# Substitutions in a minibinder against a putative lactoylglutathione lyase

The target was a putative bacterial lactoylglutathione lyase.

Target sequence: MKVTDIAFACYPVTDLRRARRFYEGVLGLKESRFFGEGDKGFVEYDLGSNTLGIGNGAPDWKPSPGGGSVGLEVEDFNAAIASLKQHKCPFRLEPLETPACHMAIISDPDGNSIIIHRRKC

Starting binder sequence: SMEGEIEKFAGLYMTRDQLDRYRPAIRALIFMMTIPEVIQWGRELLASNLPEARKKEHIRIFLVVARVFLHREPNEELRAIIELNRRELAR

Predicted starting complex, target first:
Amino acid sequence: MKVTDIAFACYPVTDLRRARRFYEGVLGLKESRFFGEGDKGFVEYDLGSNTLGIGNGAPDWKPSPGGGSVGLEVEDFNAAIASLKQHKCPFRLEPLETPACHMAIISDPDGNSIIIHRRKC
Amino acid sequence: SMEGEIEKFAGLYMTRDQLDRYRPAIRALIFMMTIPEVIQWGRELLASNLPEARKKEHIRIFLVVARVFLHREPNEELRAIIELNRRELAR
């Protein structure tokens, strides 16, 4: 078996319409593909060479407190934080700076943790 | 395991609720940082002008990460900066 790429990383969501308002309206992501019908399915967001997905199409696929987290690399960390605060997005960890990076942790509407990240050069 | 190490050291410095919130950051920092970077981070924290509550929050995260690195590889400079930050947390 030869693995050639990671096709996508994804989050389970309970309410697809609510989740889309967050990922598209707050995070500014653009739908690249949709699979499903009505309020059930899987939405993909292409982010350069990578893809983030969200979905509610599998009944046993539910948000979990111990679930994995995606790190979203942003172009301008301070602008991203300002935008998130303007949208009143809840923070699990307020901005933290280390020698290696800037980061913060936010929550989507289902409690999935998302790392907002900017690597230092 | 990394998760076992995190559980072990987080119990010294933070509540379960704090650990649940910070765990993604703790994982990422353990994966991406080097010992020299962790030592420098500890120095920057002691010198920081952050509000007291926020400074202590960041020190708790630092102590968990730094204790994982120290557990894996002895380092006297890392041990020293851990102790200085622990004392700052206790103030």

All structures here were predicted, and every binding outcome was computed from them rather than measured.

## 1. Positions 21 and 32

Engineered into the starting binder, arginine 21 to leucine and methionine 32 to glutamate tightened predicted binding. Met32 had touched only the target's Cys101, whereas Glu32 also reached Ala100, hydrogen-bonded to His117 and formed a salt bridge with Arg119. Leu21 stayed against the target's Arg92, removing a pairing of like charges. Either substitution could have helped, and both entered the baseline, the best design so far.

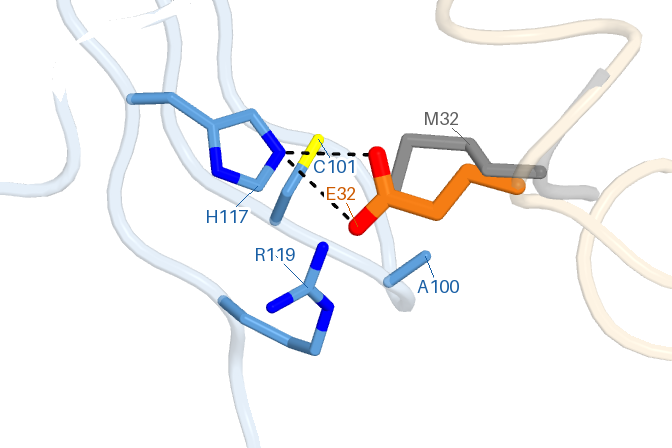
Methionine 32 to glutamate, with the old side chain gray, the new one orange, and target Ala100, Cys101, His117 and Arg119 blue. In every panel, a dashed line is a polar contact in that particular model; the text counts only contacts that most of the models share.

## 2. Positions 22 and 40

Tyrosine 22 to serine with glutamine 40 to tyrosine yielded a binder predicted to grip far less firmly than the baseline. Tyr22 had rested on the target's Leu93, a contact the short serine could not maintain, while Tyr40 met the target's Pro99 as glutamine had. Uncovering the leucine seemed the likelier cost, and neither substitution was kept.

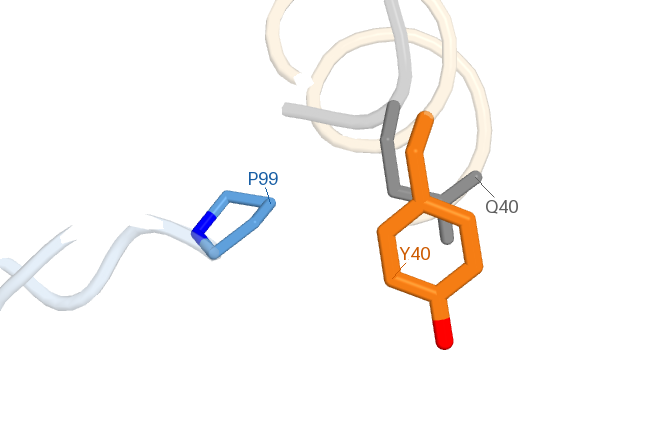
Glutamine 40 to tyrosine, beside target Pro99.

## 3. Positions 27 and 58

For arginine 27 to tyrosine with histidine 58 to arginine, the computed outcome was essentially flat. Neither side chain at 27 engaged the target consistently. Arg58 kept histidine's contact with the target's Leu96 and added a hydrogen bond to the Pro95 backbone, but the binder's Trp41 came off Leu96. Gain and loss may have cancelled, and the baseline stood.

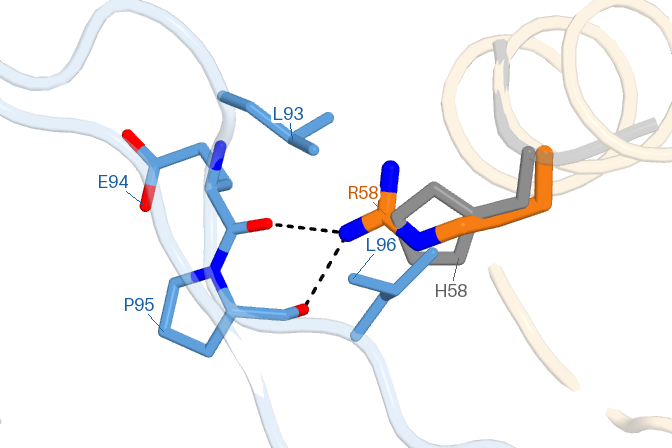
Histidine 58 to arginine, with target Leu93, Glu94, Pro95 and Leu96.

## 4. Positions 57 and 58

With glutamate 57 to aspartate and histidine 58 to phenylalanine, predicted binding went up. Where histidine had met only the target's Leu96, Phe58 lay along Leu93, Glu94, Pro95 and Leu96. The shorter Asp57 gave up glutamate's contact with Leu93. A broad, nonpolar ring plausibly suited this largely hydrophobic stretch, although its effect was not isolated. Both substitutions were carried forward.

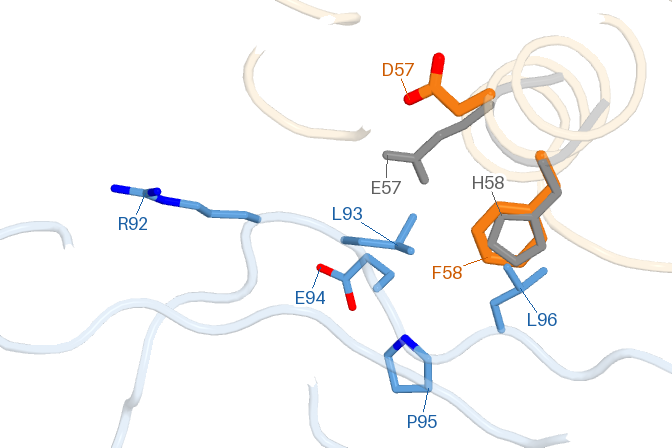
Histidine 58 to phenylalanine and glutamate 57 to aspartate, with target Arg92 through Leu96.

## 5. Positions 54 and 58

Introduced into the new baseline, arginine 54 to glutamate and phenylalanine 58 to isoleucine greatly loosened predicted binding. Arg54 had touched the target's Glu94 and donated a hydrogen bond to the Pro95 backbone; glutamate, unable to donate, only grazed Pro95. Ile58 reached just Leu96 on the target, and the binder's Trp41 lost that residue. Both substitutions thinned the same patch, and both were dropped.

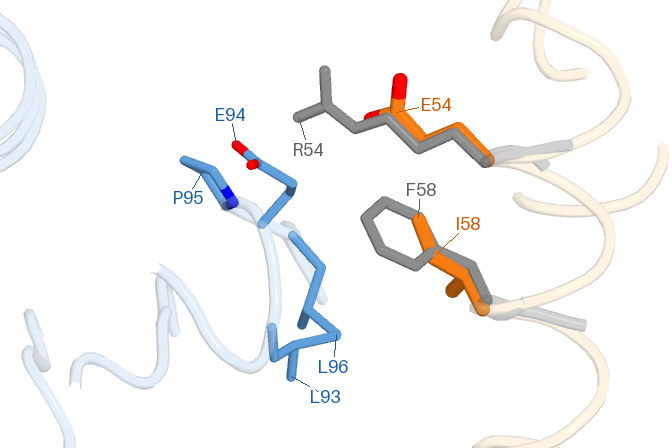
Phenylalanine 58 to isoleucine and arginine 54 to glutamate, with target Leu93 through Leu96.

## 6. Positions 29 and 58

Leucine 29 to methionine with phenylalanine 58 to methionine gave a much weaker modelled grip. Met29 kept the target's Met103 and extended to Leu96, but Met58 retained only Leu96 of the ring's partners, and the binder's Trp41 again lost that leucine. A flexible chain was probably a poor replacement for the aromatic face, though Met29 may have shared the blame. The baseline was retained.

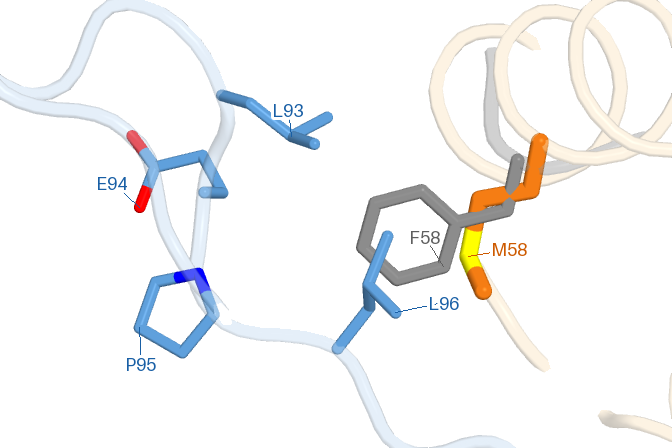
Phenylalanine 58 to methionine, with target Leu93 through Leu96.

## 7. Positions 21 and 31

Computed against the baseline, leucine 21 to aspartate with phenylalanine 31 to glutamine came out positive for binding. Asp21 lay against the target's Arg92 as leucine had, and position 31 made no stable target contact before or after. An acid near arginine made electrostatic sense, but the contacts did not explain the gain. This variant became the baseline.

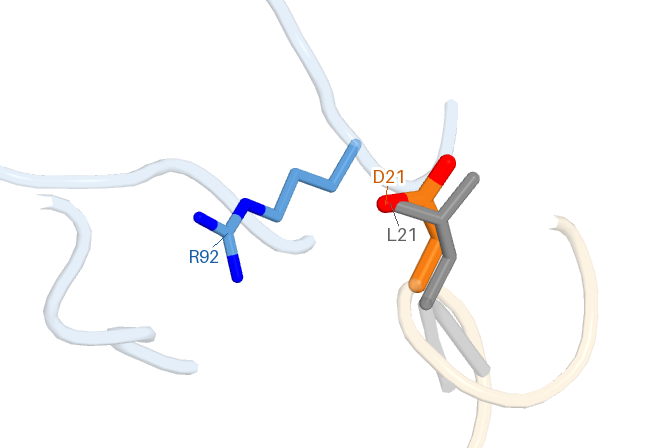
Leucine 21 to aspartate, beside target Arg92.

## 8. Positions 21 and 41

The prediction for aspartate 21 to proline with tryptophan 41 to leucine was that binding went down. Pro21 only brushed the target's Arg92 and Ile105. Trp41 had spanned the target's Leu96, Thr98 and Pro99, and the smaller leucine fell short of Leu96. The binder's Met33 also left the target's Ala100. The cost could have arisen at either site, and the variant was set aside.

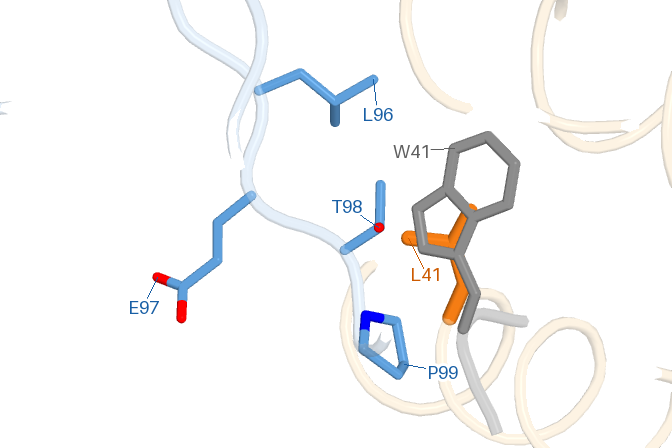
Tryptophan 41 to leucine, with target Leu96, Glu97, Thr98 and Pro99.

## 9. Positions 29 and 61

Built into the baseline, leucine 29 to lysine and isoleucine 61 to phenylalanine sharply loosened predicted binding. The binder could not be placed reliably, so there were no new contacts to read. Leu29 had sat on the target's Met103, and Ile61 had skimmed its Leu93. Burying a charge against methionine was a plausible penalty, as was crowding by the new ring. Neither substitution was kept.

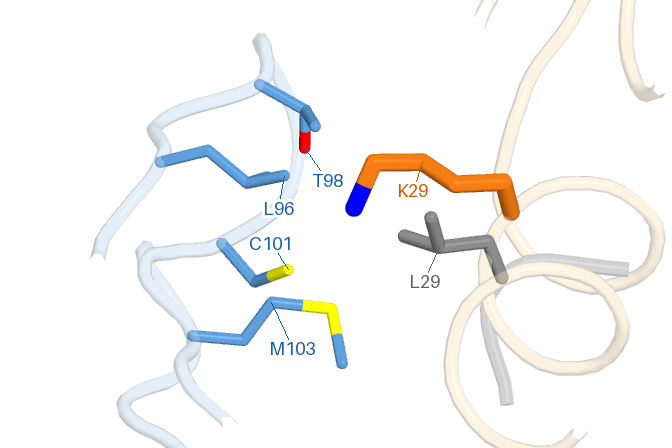
Leucine 29 to lysine, with target Leu96, Thr98, Cys101 and Met103.

## 10. Positions 32 and 41

Glutamate 32 to valine with tryptophan 41 to isoleucine produced a binder expected to hold far less firmly. No trustworthy arrangement of the complex emerged. Valine could not have reproduced glutamate's polar bonds to the target's His117 and Arg119, and isoleucine presumably lacked the indole's reach across Leu96, Thr98 and Pro99. The baseline stayed.

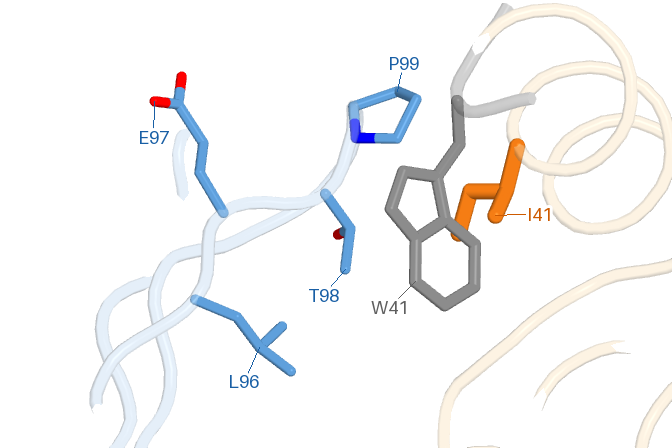
Tryptophan 41 to isoleucine, with target Leu96 through Pro99.

## 11. Positions 25 and 41

For alanine 25 to valine with tryptophan 41 to alanine, the computed outcome was strongly negative. The binder's placement was again uncertain. Alanine at 41 removed the ring that had covered the target's Leu96, Thr98 and Pro99, while valine added bulk where Ala25 had lightly met the target's Leu93, Met103 and Ile105. Either might have unseated the binder, and both were discarded.

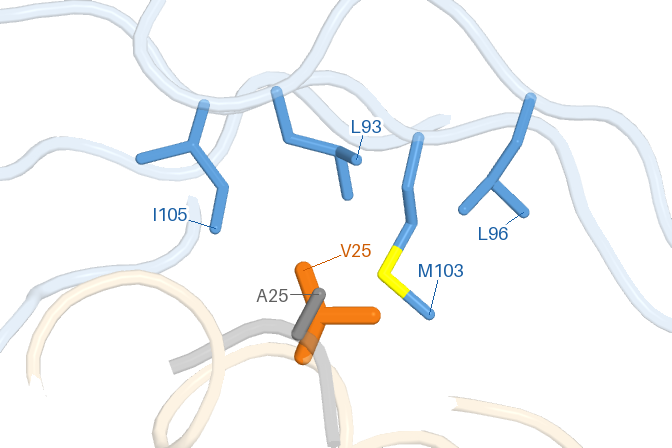
Alanine 25 to valine, with target Leu93, Leu96, Met103 and Ile105.

## 12. Positions 29 and 44

With leucine 29 to methionine and glutamate 44 to lysine, predicted binding fell steeply. Met29 again touched the target's Leu96 as well as Met103, while Lys44 lost glutamate's contact with the target's Pro99. Elsewhere, the binder's Glu32 lost Cys101 and its salt bridge to Arg119, and its Met33 left Ala100. Methionine's extra reach had now accompanied two large losses, though never as the sole change. The baseline held.

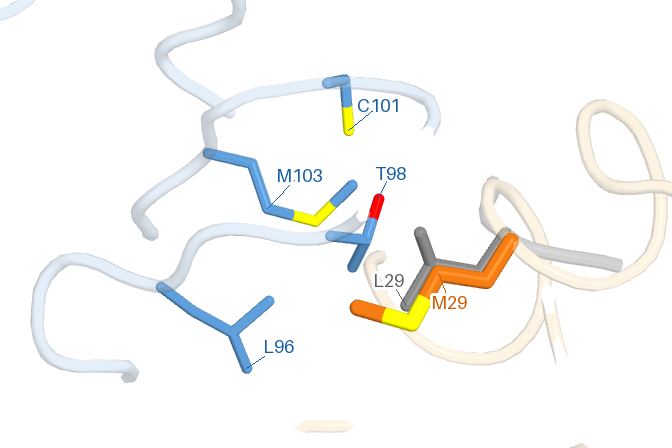
Leucine 29 to methionine, with target Leu96, Thr98, Cys101 and Met103.

## 13. Positions 25 and 32

Placed in the baseline, alanine 25 to valine and glutamate 32 to tryptophan greatly weakened modelled binding. Val25 settled onto the target's Leu93, Met103 and Ile105, and the binder's Asp21 gained a salt bridge to Arg92. However, Trp32 found no lasting partner, and the binder's Met33 and Glu37 lost contacts along the target's Thr98 to Ala100. Gains at one end of the helix apparently could not pay for losses at the other, and the variant was dropped.

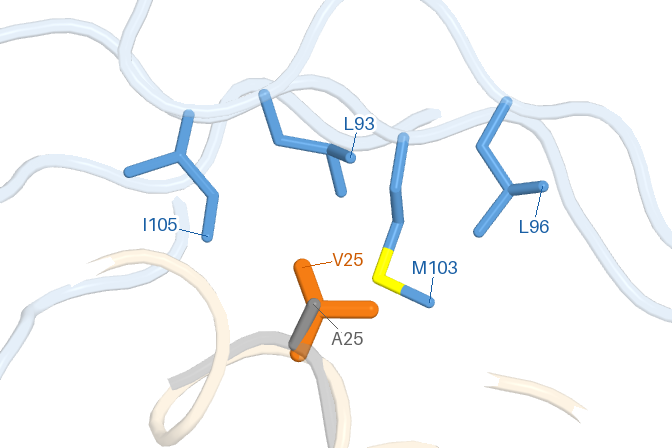
Alanine 25 to valine, shown with target Leu93, Leu96, Met103 and Ile105.

## 14. Positions 24 and 37

Proline 24 to threonine with glutamate 37 to aspartate yielded a less firm predicted grip. Thr24 kept the target's Ser69 and Ile115 but lost Ile105. Asp37, one methylene shorter than glutamate, scarcely reached the target's Pro99 and Ala100, and the binder's Met33 came away from Thr98 and Ala100. Both original side chains seemed to fill their sites better, and both were retained.

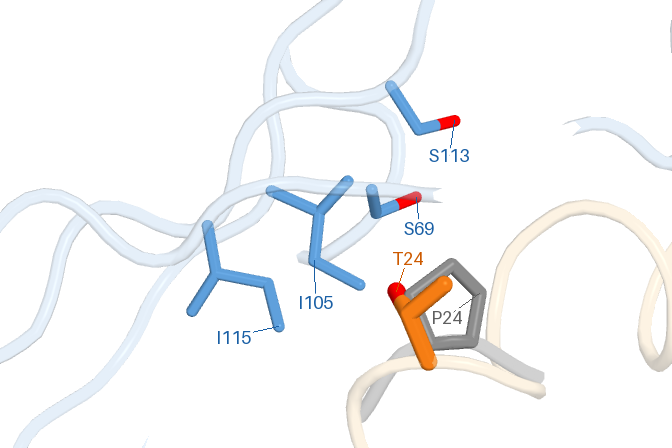
Proline 24 to threonine, with target Ser69, Ile105, Ser113 and Ile115.

## 15. Positions 25 and 32

Computed against the baseline, alanine 25 to isoleucine with glutamate 32 to asparagine was strongly negative for binding. Ile25 contacted the target's Leu93, Met103, Ile105 and Ile115, and the binder's Asp21 again bridged to Arg92. Yet Asn32 held none of glutamate's partners, and the binder's Pro24 and Glu37 lost Ile105 and Ala100, respectively. Bulk at 25 may have shifted the helix, but that could not be separated from losing Glu32. Neither substitution went forward.

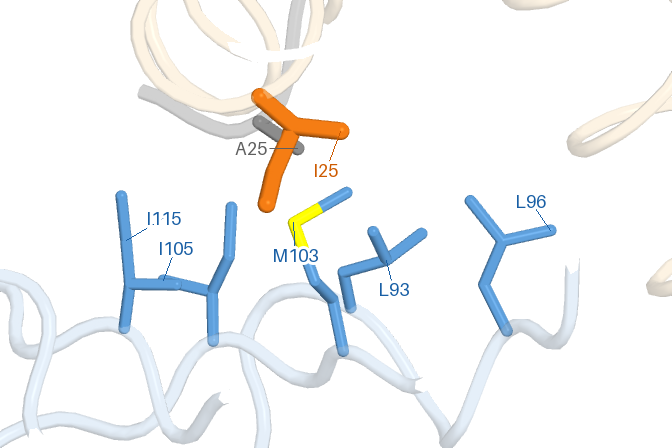
Alanine 25 to isoleucine, with target Leu93, Leu96, Met103, Ile105 and Ile115.

## 16. Positions 25 and 33

For alanine 25 to glycine with methionine 33 to glycine, predicted binding was down. Gly25 kept faint contact with the target's Met103 and Ile105 but not Leu93, and Gly33 surrendered methionine's hold on Thr98 and Ala100. The binder's Glu32 also slipped off Cys101, and its Glu37 off Pro99 and Ala100. Lost packing and a more flexible backbone could both have contributed. The baseline was unchanged.

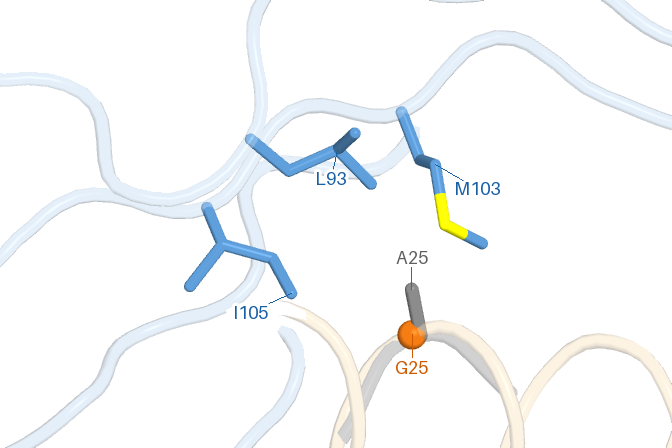
Alanine 25 to glycine, with target Leu93, Met103 and Ile105.

## 17. Positions 32 and 44

Engineered into the baseline, glutamate 32 to arginine and glutamate 44 to glutamine loosened predicted binding. Arg32 put a positive charge near the target's Arg119, probably turning attraction into repulsion, and Gln44 kept only a glancing contact with the target's Pro99. The binder's Met33 and Glu37 lost Thr98 and Ala100, respectively. The variant was not adopted.

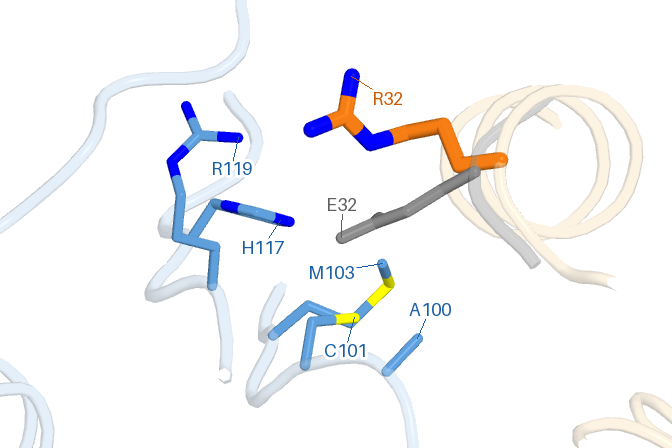
Glutamate 32 to arginine, with target Ala100, Cys101, Met103, His117 and Arg119.

## 18. Positions 32 and 54

Glutamate 32 to lysine with arginine 54 to methionine gave a binder predicted to grip less firmly. Lys32 still hydrogen-bonded to the target's His117 but lost Ala100, Cys101 and the Arg119 salt bridge. Met54 leaned on the target's Glu94 without arginine's bond to the Pro95 backbone. A new salt bridge from the binder's Asp21 to Arg92 apparently did not compensate, and the baseline remained.

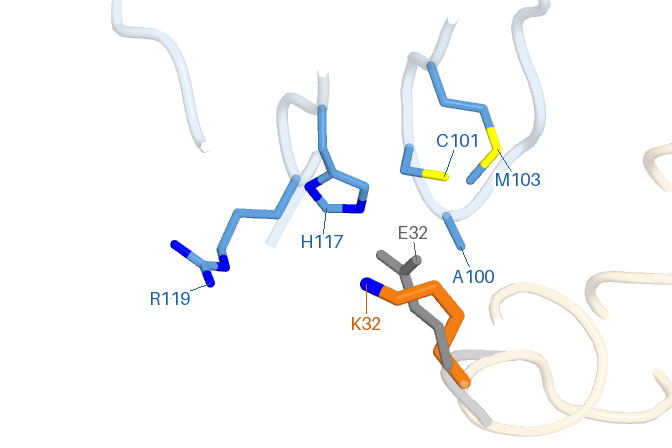
Glutamate 32 to lysine, with target Ala100, Cys101, Met103, His117 and Arg119.

## The resulting design and what the target favored

The best design was variant 7, predicted to bind far better than the start. Relative to that sequence, it carried arginine 21 to aspartate, phenylalanine 31 to glutamine, methionine 32 to glutamate, glutamate 57 to aspartate and histidine 58 to phenylalanine.

Final binder sequence: SMEGEIEKFAGLYMTRDQLDDYRPAIRALIQEMTIPEVIQWGRELLASNLPEARKKDFIRIFLVVARVFLHREPNEELRAIIELNRRELAR

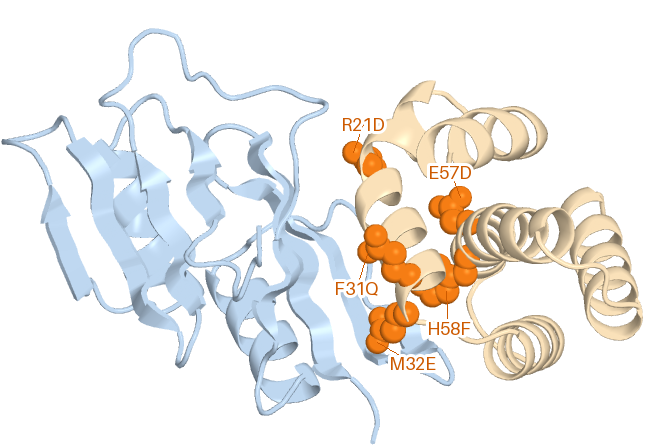
The whole final complex, with the target pale blue, the binder pale orange, and side chains that differ from the start as orange spheres.

The final interface was modelled with confidence, but substitutions always came in pairs, so preferences at single positions remained inferences. The predictions favored nonpolar cover for the target's exposed strands and loops: phenylalanine at binder position 58 along Leu93 to Leu96, tryptophan at 41 across Leu96, Thr98 and Pro99, tyrosine at 22 on Leu93, and leucine at 29 on Met103. Compact proline at 24 and alanine at 25 suited the surface around the target's Ile105, while the binder's long Met33, Glu37 and Glu44 reached the segment from Thr98 to Ala100.

Among polar contacts, the predictions favored glutamate at binder position 32 for the target's His117 and Arg119, arginine at 54 for the Pro95 backbone and, more tentatively, aspartate at 21 beside Arg92. They argued against a neutral or positive residue at 32, giving up the rings at 22, 41 or 58, lysine or methionine at 29, and glycines at 25 and 33. Extra contacts from a larger side chain at 25 did not rescue predicted binding once Glu32 was gone.